Designing a minibinder against the N-terminal domain of Yae1

How can a small protein hold on to a helical surface where methionines and leucines lie among charged side chains? Burying the hydrophobic groups is favorable, but covering a charge costs it its water, so shape and charge have to be matched together. The target is the N-terminal region of the essential protein Yae1 from Thermodesulfobacteriota, and the binder has 90 residues. Nothing here is measured: all structures and binding effects are computed predictions.

Target sequence: MMESVAYEMIKKEGYEEGLQRGMQQGMQQGMQQGMQQGMQQGLQQGMLADAREMVLEALDERFGLIPRDLEERIMAIDSRRQIKGLLRHALRAQSLDEFRKALS

Starting binder: SAKEDVLEAFLDIPDYLDETMKARNSTEIPKAIMREIAADFTKKISKVLPEEDVNEFEASVGELDANGSGTVSIGEFVKAALKAALAVLK

The two are predicted to dock like this:
Amino acid sequence: MMESVAYEMIKKEGYEEGLQRGMQQGMQQGMQQGMQQGMQQGLQQGMLADAREMVLEALDERFGLIPRDLEERIMAIDSRRQIKGLLRHALRAQSLDEFRKALS
Amino acid sequence: SAKEDVLEAFLDIPDYLDETMKARNSTEIPKAIMREIAADFTKKISKVLPEEDVNEFEASVGELDANGSGTVSIGEFVKAALKAALAVLK
Repeated sequence: MMESVAYEMIKKEGYEEGLQRGMQQGMQQGMQQGMQQGMQQGLQQGMLADAREMVLEALDERFGLIPRDLEERIMAIDSRRQIKGLLRHALRAQSLDEFRKALS
Repeated sequence: SAKEDVLEAFLDIPDYLDETMKARNSTEIPKAIMREIAADFTKKISKVLPEEDVNEFEASVGELDANGSGTVSIGEFVKAALKAALAVLK
């Protein structure tokens, strides 16, 4: 009877310690992942804004006035891959009409 | 061609900086990294652009190098490089 009670107490203590360590470790990993994801999202958003601005600056320098509908389409792009490809087109297109084809 | 080399070098800068920023978890780059990229870019634009335009790029980098707390805004540096790349197209 006394040895059986001691066994159950040890088993309960081991369970509680494992649960507490698992929760603490999970909370630490969750905070670390959340901080890293937040920094990565902020980094991506900053780079996206810079890329859009560079496209608009390149078009303005090369072709002058940018139609509002074109500016709005460029500012609506949320894909960094797409907007970086557009920067290449903004530097290489021979006309604004040629650049518009890259948006399609 | 030397003109094409400048345009490709410029287009590589955002990709290089994106990778560097991810490795450092930062929206800014160390001035040492900026100086390294700027030196390489200056070498390429010197083959194509007149001295006045090369000097303008170097002055812009110098202002960024003099400002800040040991780091530089990626946006400001890339804008300086874009201005030089656009000069190649003129």

In the starting model, binder helix 1 runs across target Leu43, Met47, Leu87 and Leu91, and its acidic side chains form salt bridges with Arg80, Lys84, Arg88 and Arg92. Helix 4 lies against target Met54 and the stretch from Glu57 to Arg62. Mutations are always in the binder, and each variant is compared with the working design, the best found so far.

Q: What happens when leucine 86 and leucine 89, both in helix 4, change to phenylalanine?

A: Predicted affinity is lower. Leu86 rests on target Ala58, Glu61 and Arg62, and Leu89 on target Arg62 and Leu91. The rings may be too bulky, but the variant cannot be docked reliably, so that is a guess.

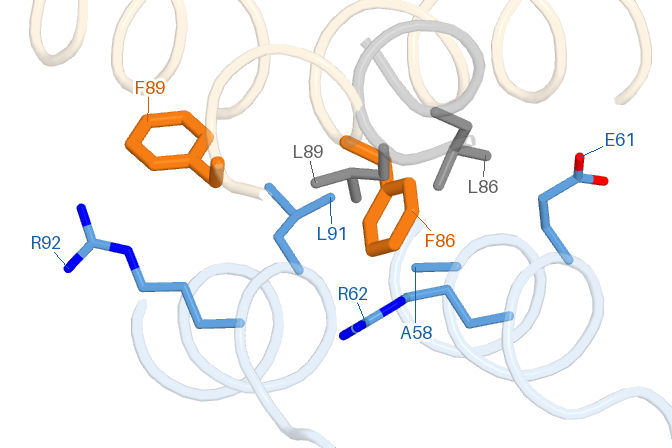
Leucines 86 and 89 to phenylalanine near target Ala58, Glu61, Arg62 and Leu91, with old side chains gray, new ones orange and target residues blue. The close-ups each come from a single predicted structure, whose polar contacts are dashed; some don't hold up in repeat predictions, and the text doesn't count them.

Q: What about leucine 11 to arginine in helix 1, with leucine 89 to phenylalanine?

A: This pair is expected to reduce affinity. Binder Leu11 contacts target Leu87, Arg88 and Leu91. The new placement is uncertain, so the contacts cannot show which mutation is responsible.

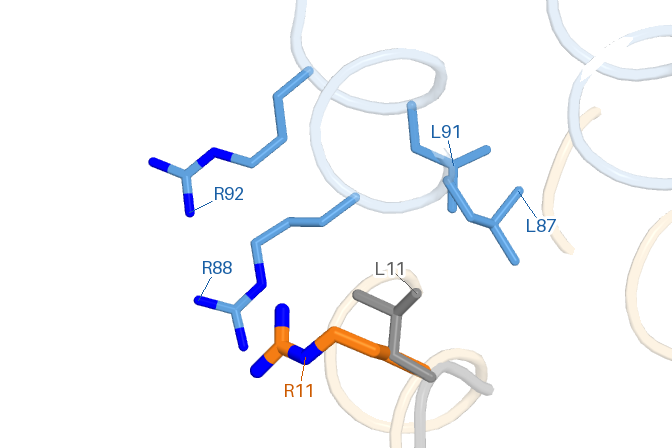
Leucine 11 to arginine near target Leu87, Arg88, Leu91 and Arg92.

Q: How does helix 4 respond to leucine 82 to isoleucine and leucine 86 to asparagine?

A: The predicted affinity is lower. Position 82 keeps target Glu57 but trades Met54 for Ala58 and Glu61. Asn86 hydrogen-bonds to target Arg62 while giving up Ala58 and Glu61, and binder Lys90 loses its salt bridge to Glu61. The hydrogen bond apparently does not repay these losses.

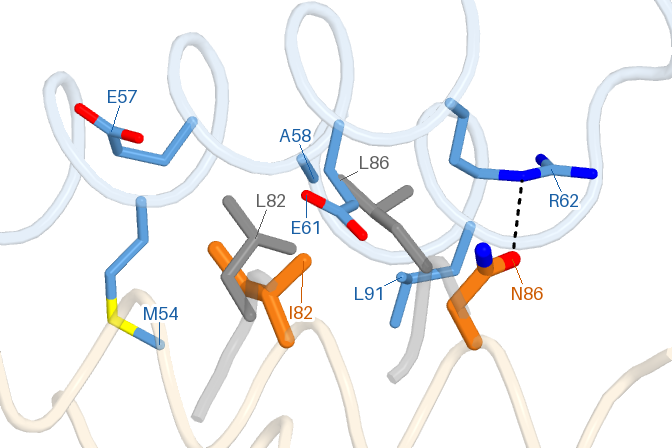
Leucine 82 to isoleucine and leucine 86 to asparagine near target Met54, Glu57, Glu61 and Arg62.

Q: What follows from glutamate 4 to glutamine in helix 1, with leucine 86 to phenylalanine?

A: Predicted affinity is much lower. Glutamine lacks the charge that pairs binder Glu4 with target Arg92. With no trustworthy model of the complex, that loss cannot be separated from the effect of Phe86.

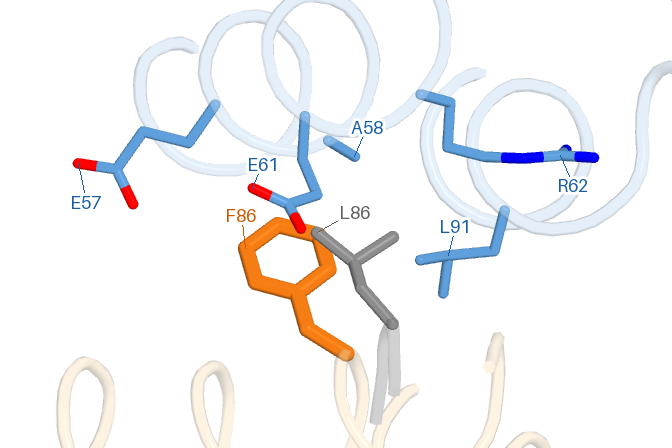
Leucine 86 to phenylalanine near target Ala58, Glu61 and Arg62.

Q: And phenylalanine 10 to tyrosine in helix 1, with leucine 89 to glutamine?

A: Predicted affinity is about the same. Tyr10 keeps target Leu87 and Leu91 and adds Met54. Gln89 exchanges packing on target Arg62 and Leu91 for a hydrogen bond to the Leu91 backbone. Gains and losses may cancel, and the starting binder remains the working design.

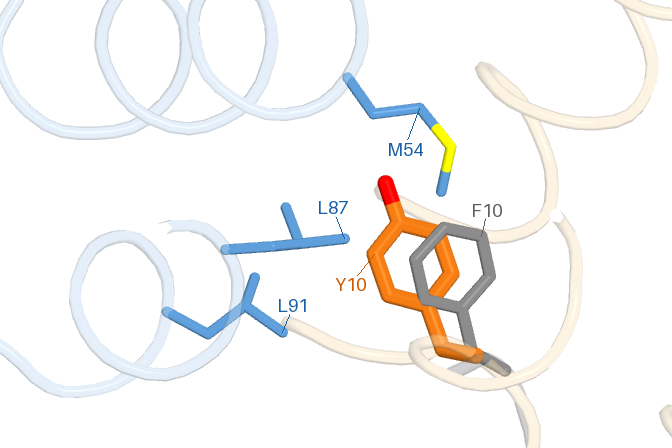
Phenylalanine 10 to tyrosine near target Met54, Leu87 and Leu91.

Q: What do leucine 11 to tyrosine and lysine 90 to arginine, at the chain's end, do?

A: They are expected to reduce affinity. Arg90 preserves the salt bridge to target Glu61, though not the packing. Tyr11 stays on target Arg88 and hydrogen-bonds to the Lys84 backbone but leaves Leu87 and Leu91, suggesting that its ring fits poorly.

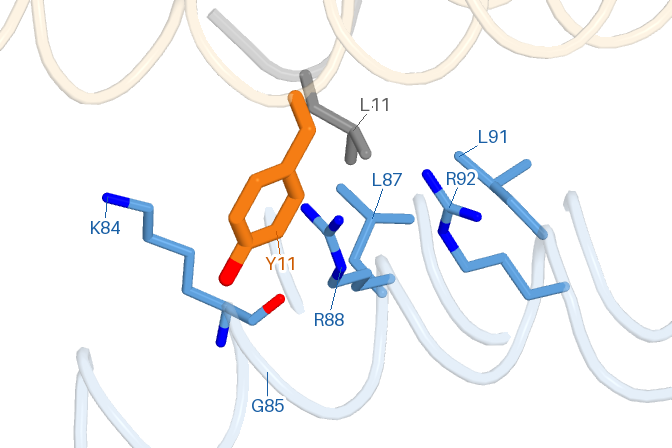
Leucine 11 to tyrosine near target Lys84, Leu87, Arg88 and Leu91.

Q: How do leucine 11 to lysine and proline 14 to glutamate, both in helix 1, compare?

A: Predicted affinity is essentially unchanged. Lys11 leaves the target leucines and brings positive charge close to Arg88, which loses its salt bridge with binder Glu8. Glu14 leans on target Lys84, which proline only grazes. That, or removing a proline from a helix, may compensate.

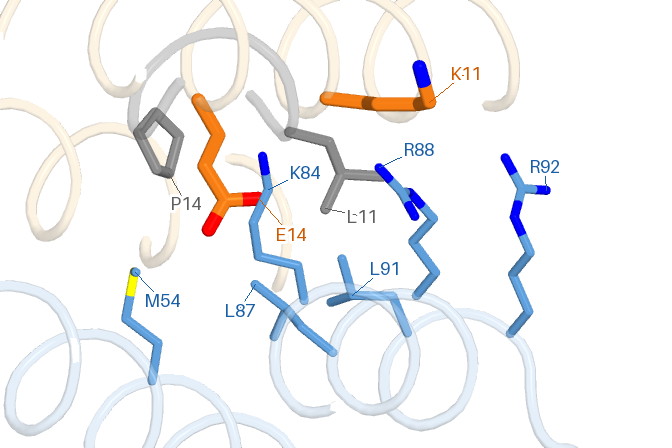
Leucine 11 to lysine and proline 14 to glutamate near target Lys84, Arg88 and Leu91.

Q: What comes of lysine 22 to leucine in helix 1, with asparagine 25 to tyrosine in the following loop?

A: Predicted affinity is higher, and this becomes the working design. Lys22 has no lasting contact, whereas Leu22 settles on target Met47. Tyr25 keeps target Met39 and adds Leu43. Both plausibly cover more hydrophobic surface.

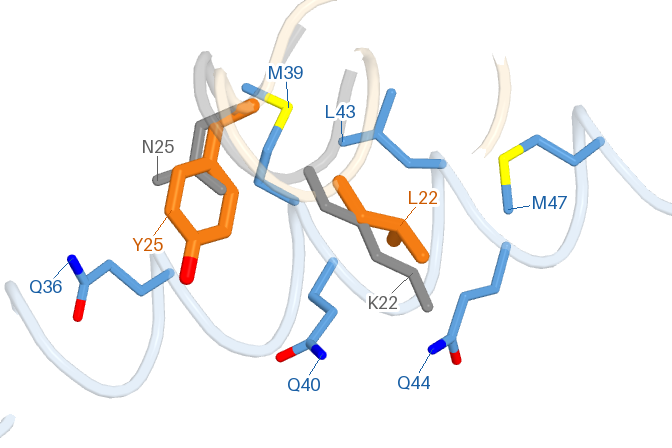
Lysine 22 to leucine and asparagine 25 to tyrosine near target Met39, Leu43 and Met47.

Q: What about threonine 27 to proline in that loop, with methionine 34 to phenylalanine in helix 2?

A: Little change in affinity is expected. Pro27 sits more firmly on target Leu43 than threonine does, evidently to little effect, and position 34 stays off the interface.

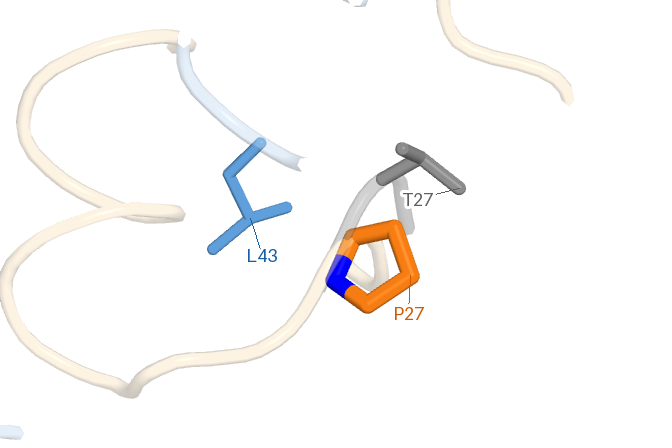
Threonine 27 to proline near target Leu43, with the old binder superimposed on the new pose.

Q: What is the effect of tyrosine 25 to asparagine, with valine 78 to methionine in helix 4?

A: The pair is expected to enhance affinity, and both are carried forward. The restored Asn25 keeps only target Met39, so the tyrosine is dispensable. Met78 contacts target Met54 as valine does, and binder Asp12 gains a salt bridge to target Lys84 while other contacts come and go. The cause of the gain is unclear.

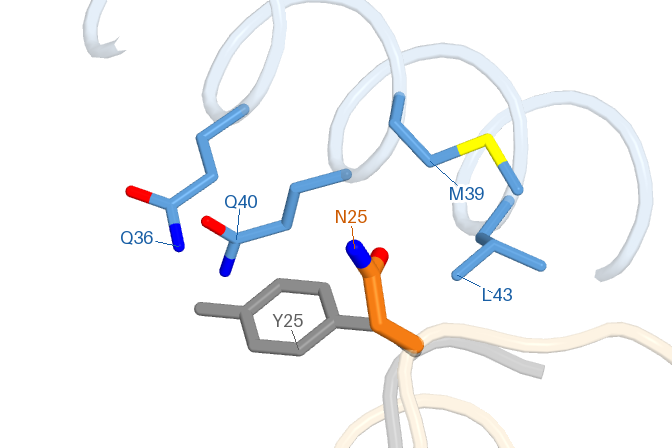
Tyrosine 25 to asparagine near target Met39 and Leu43.

Q: How do asparagine 25 to serine and leucine 86 to tyrosine fare?

A: Predicted affinity is far lower. Ser25 only brushes target Met39, and Tyr86 retains target Glu61 and Arg62 but loses Leu91. Binder Asp18 and Leu22 also leave target Met47. Given the Phe86 variants, position 86 may accommodate rings poorly.

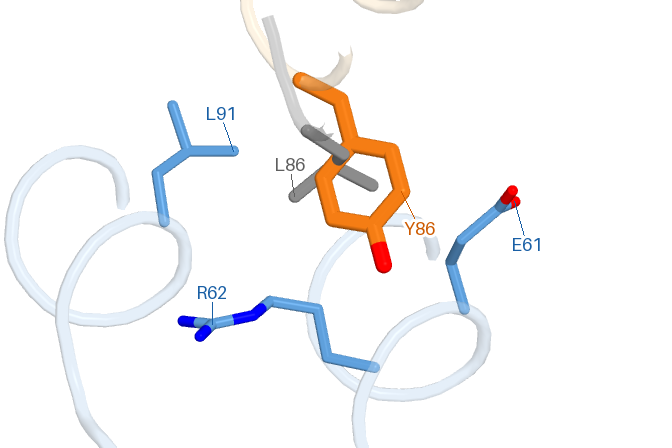
Leucine 86 to tyrosine near target Glu61, Arg62 and Leu91.

Q: What happens with proline 14 to histidine, and alanine 85 to valine in helix 4?

A: Predicted affinity is higher, making this the working design. Pro14 hardly reaches target Arg80, while His14 lies against Met54 and Lys84. Val85 reaches target Leu91, which alanine does not. Both probably fill gaps, although their shares are unknown.

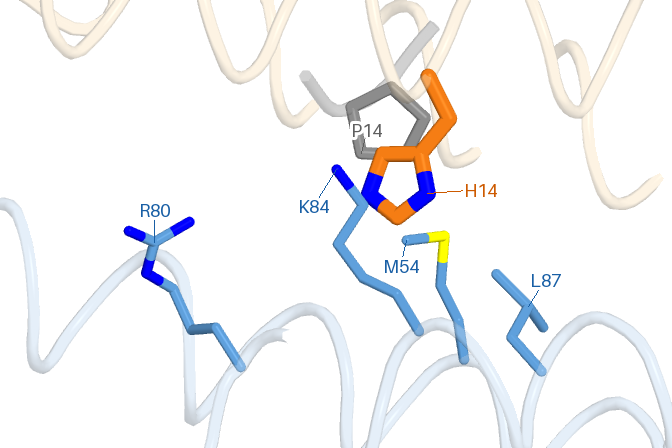
Proline 14 to histidine near target Met54, Arg80 and Lys84.

Q: And aspartate 15 to tyrosine with leucine 22 to tyrosine, both in helix 1?

A: These mutations are expected to reduce affinity. Tyr15 cannot make the aspartate's salt bridge to target Lys84, and Tyr22 moves from target Met47 to polar Gln44. Either loss could matter.

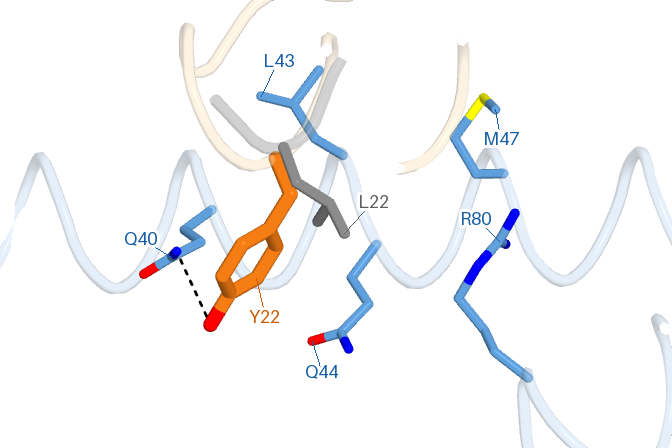
Leucine 22 to tyrosine near target Gln44 and Met47.

Q: What do asparagine 25 to arginine and leucine 82 to lysine bring?

A: The predicted affinity is lower. Position 25 remains peripheral. Lys82 keeps target Met54 and Glu57 and even forms a salt bridge with Glu57, but binder His14 leaves Met54. A charge beside that methionine may cost more than the bridge returns.

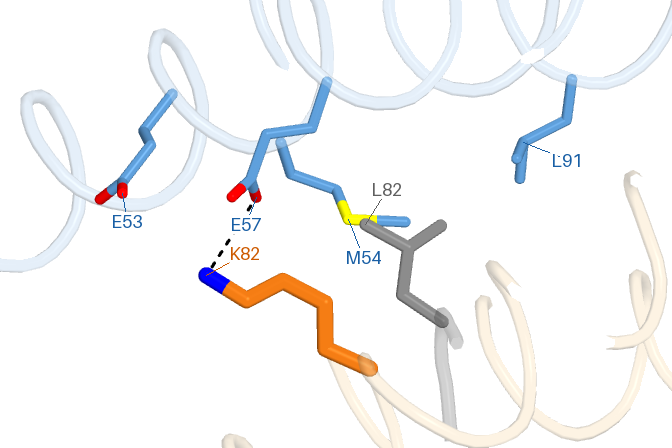
Leucine 82 to lysine near target Met54 and Glu57.

Q: What follows from aspartate 15 to leucine with valine 85 to lysine?

A: A large reduction in affinity is expected. The binder adopts a different pose: Leu15 meets target Arg81, and Lys85 pairs with target Asp50 beside Met54. Losing the salt bridge to target Lys84 and the nonpolar contact with Leu91 probably undermines the original arrangement.

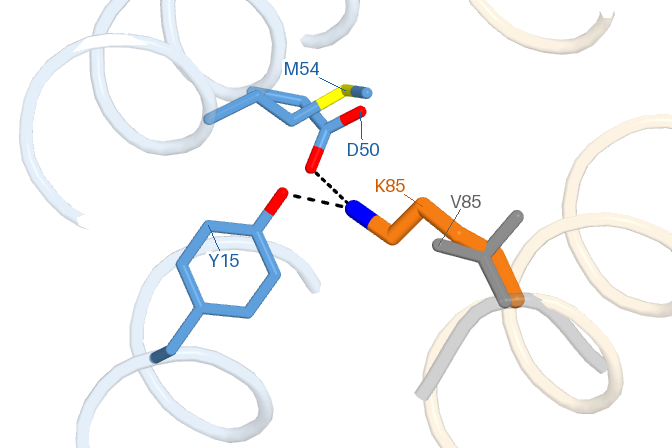
Valine 85 to lysine with target Tyr15, Asp50 and Met54, the old binder superimposed on the new pose.

Q: What about threonine 20 to valine in helix 1, with methionine 78 to glutamine?

A: Predicted affinity is similar, so neither is kept. Position 20 makes no persistent contact, and both side chains at 78 merely skim target Met54, suggesting that methionine is not essential there.

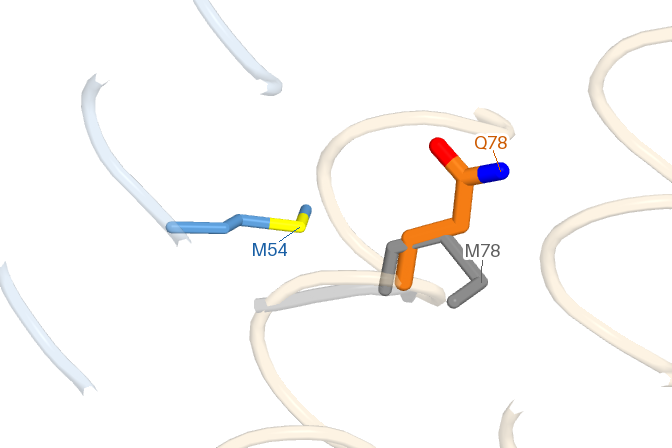
Methionine 78 to glutamine near target Met54, with the old binder superimposed on the new pose.

The best design carries proline 14 to histidine, lysine 22 to leucine, valine 78 to methionine and alanine 85 to valine. Its predicted affinity is much higher than the starting binder's, and its interface is modelled with confidence.

Final binder: SAKEDVLEAFLDIHDYLDETMLARNSTEIPKAIMREIAADFTKKISKVLPEEDVNEFEASVGELDANGSGTVSIGEFMKAALKAVLAVLK

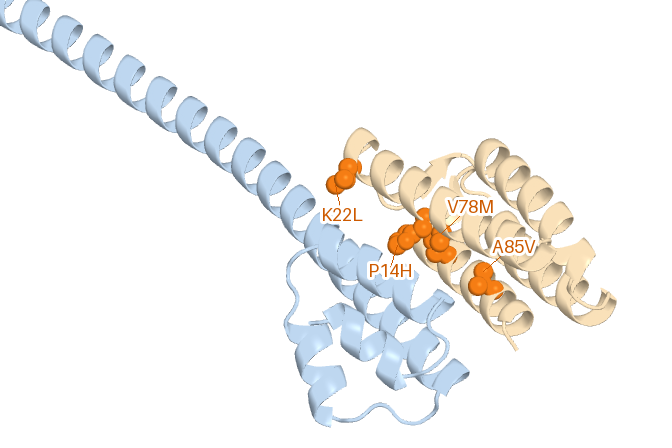
The final complex, with the target pale blue, the binder pale orange and side chains that differ from the start as orange spheres.

The predictions favor broad hydrophobic coverage: binder Met21 and Leu22 over target Leu43 and Met47, His14 and Leu82 on Met54, and Leu7, Phe10, Val85 and Leu89 around Leu91. They also favor keeping the charge pairs, with binder Glu4 and Glu8 facing target Arg88 and Arg92, Asp15 and Asp18 facing Lys84, and Lys90 facing Glu61. Leucine appears best suited to binder position 86, against target Ala58, Glu61 and Arg62.

Because mutations come in pairs, the cautions are inferences. The predictions argue against aromatic rings at binder positions 11, 86 and 89, lysine at 82 or 85, and removing the negative charge at 4 or 15. A new hydrogen bond or salt bridge seems a poor trade when it disturbs hydrophobic packing.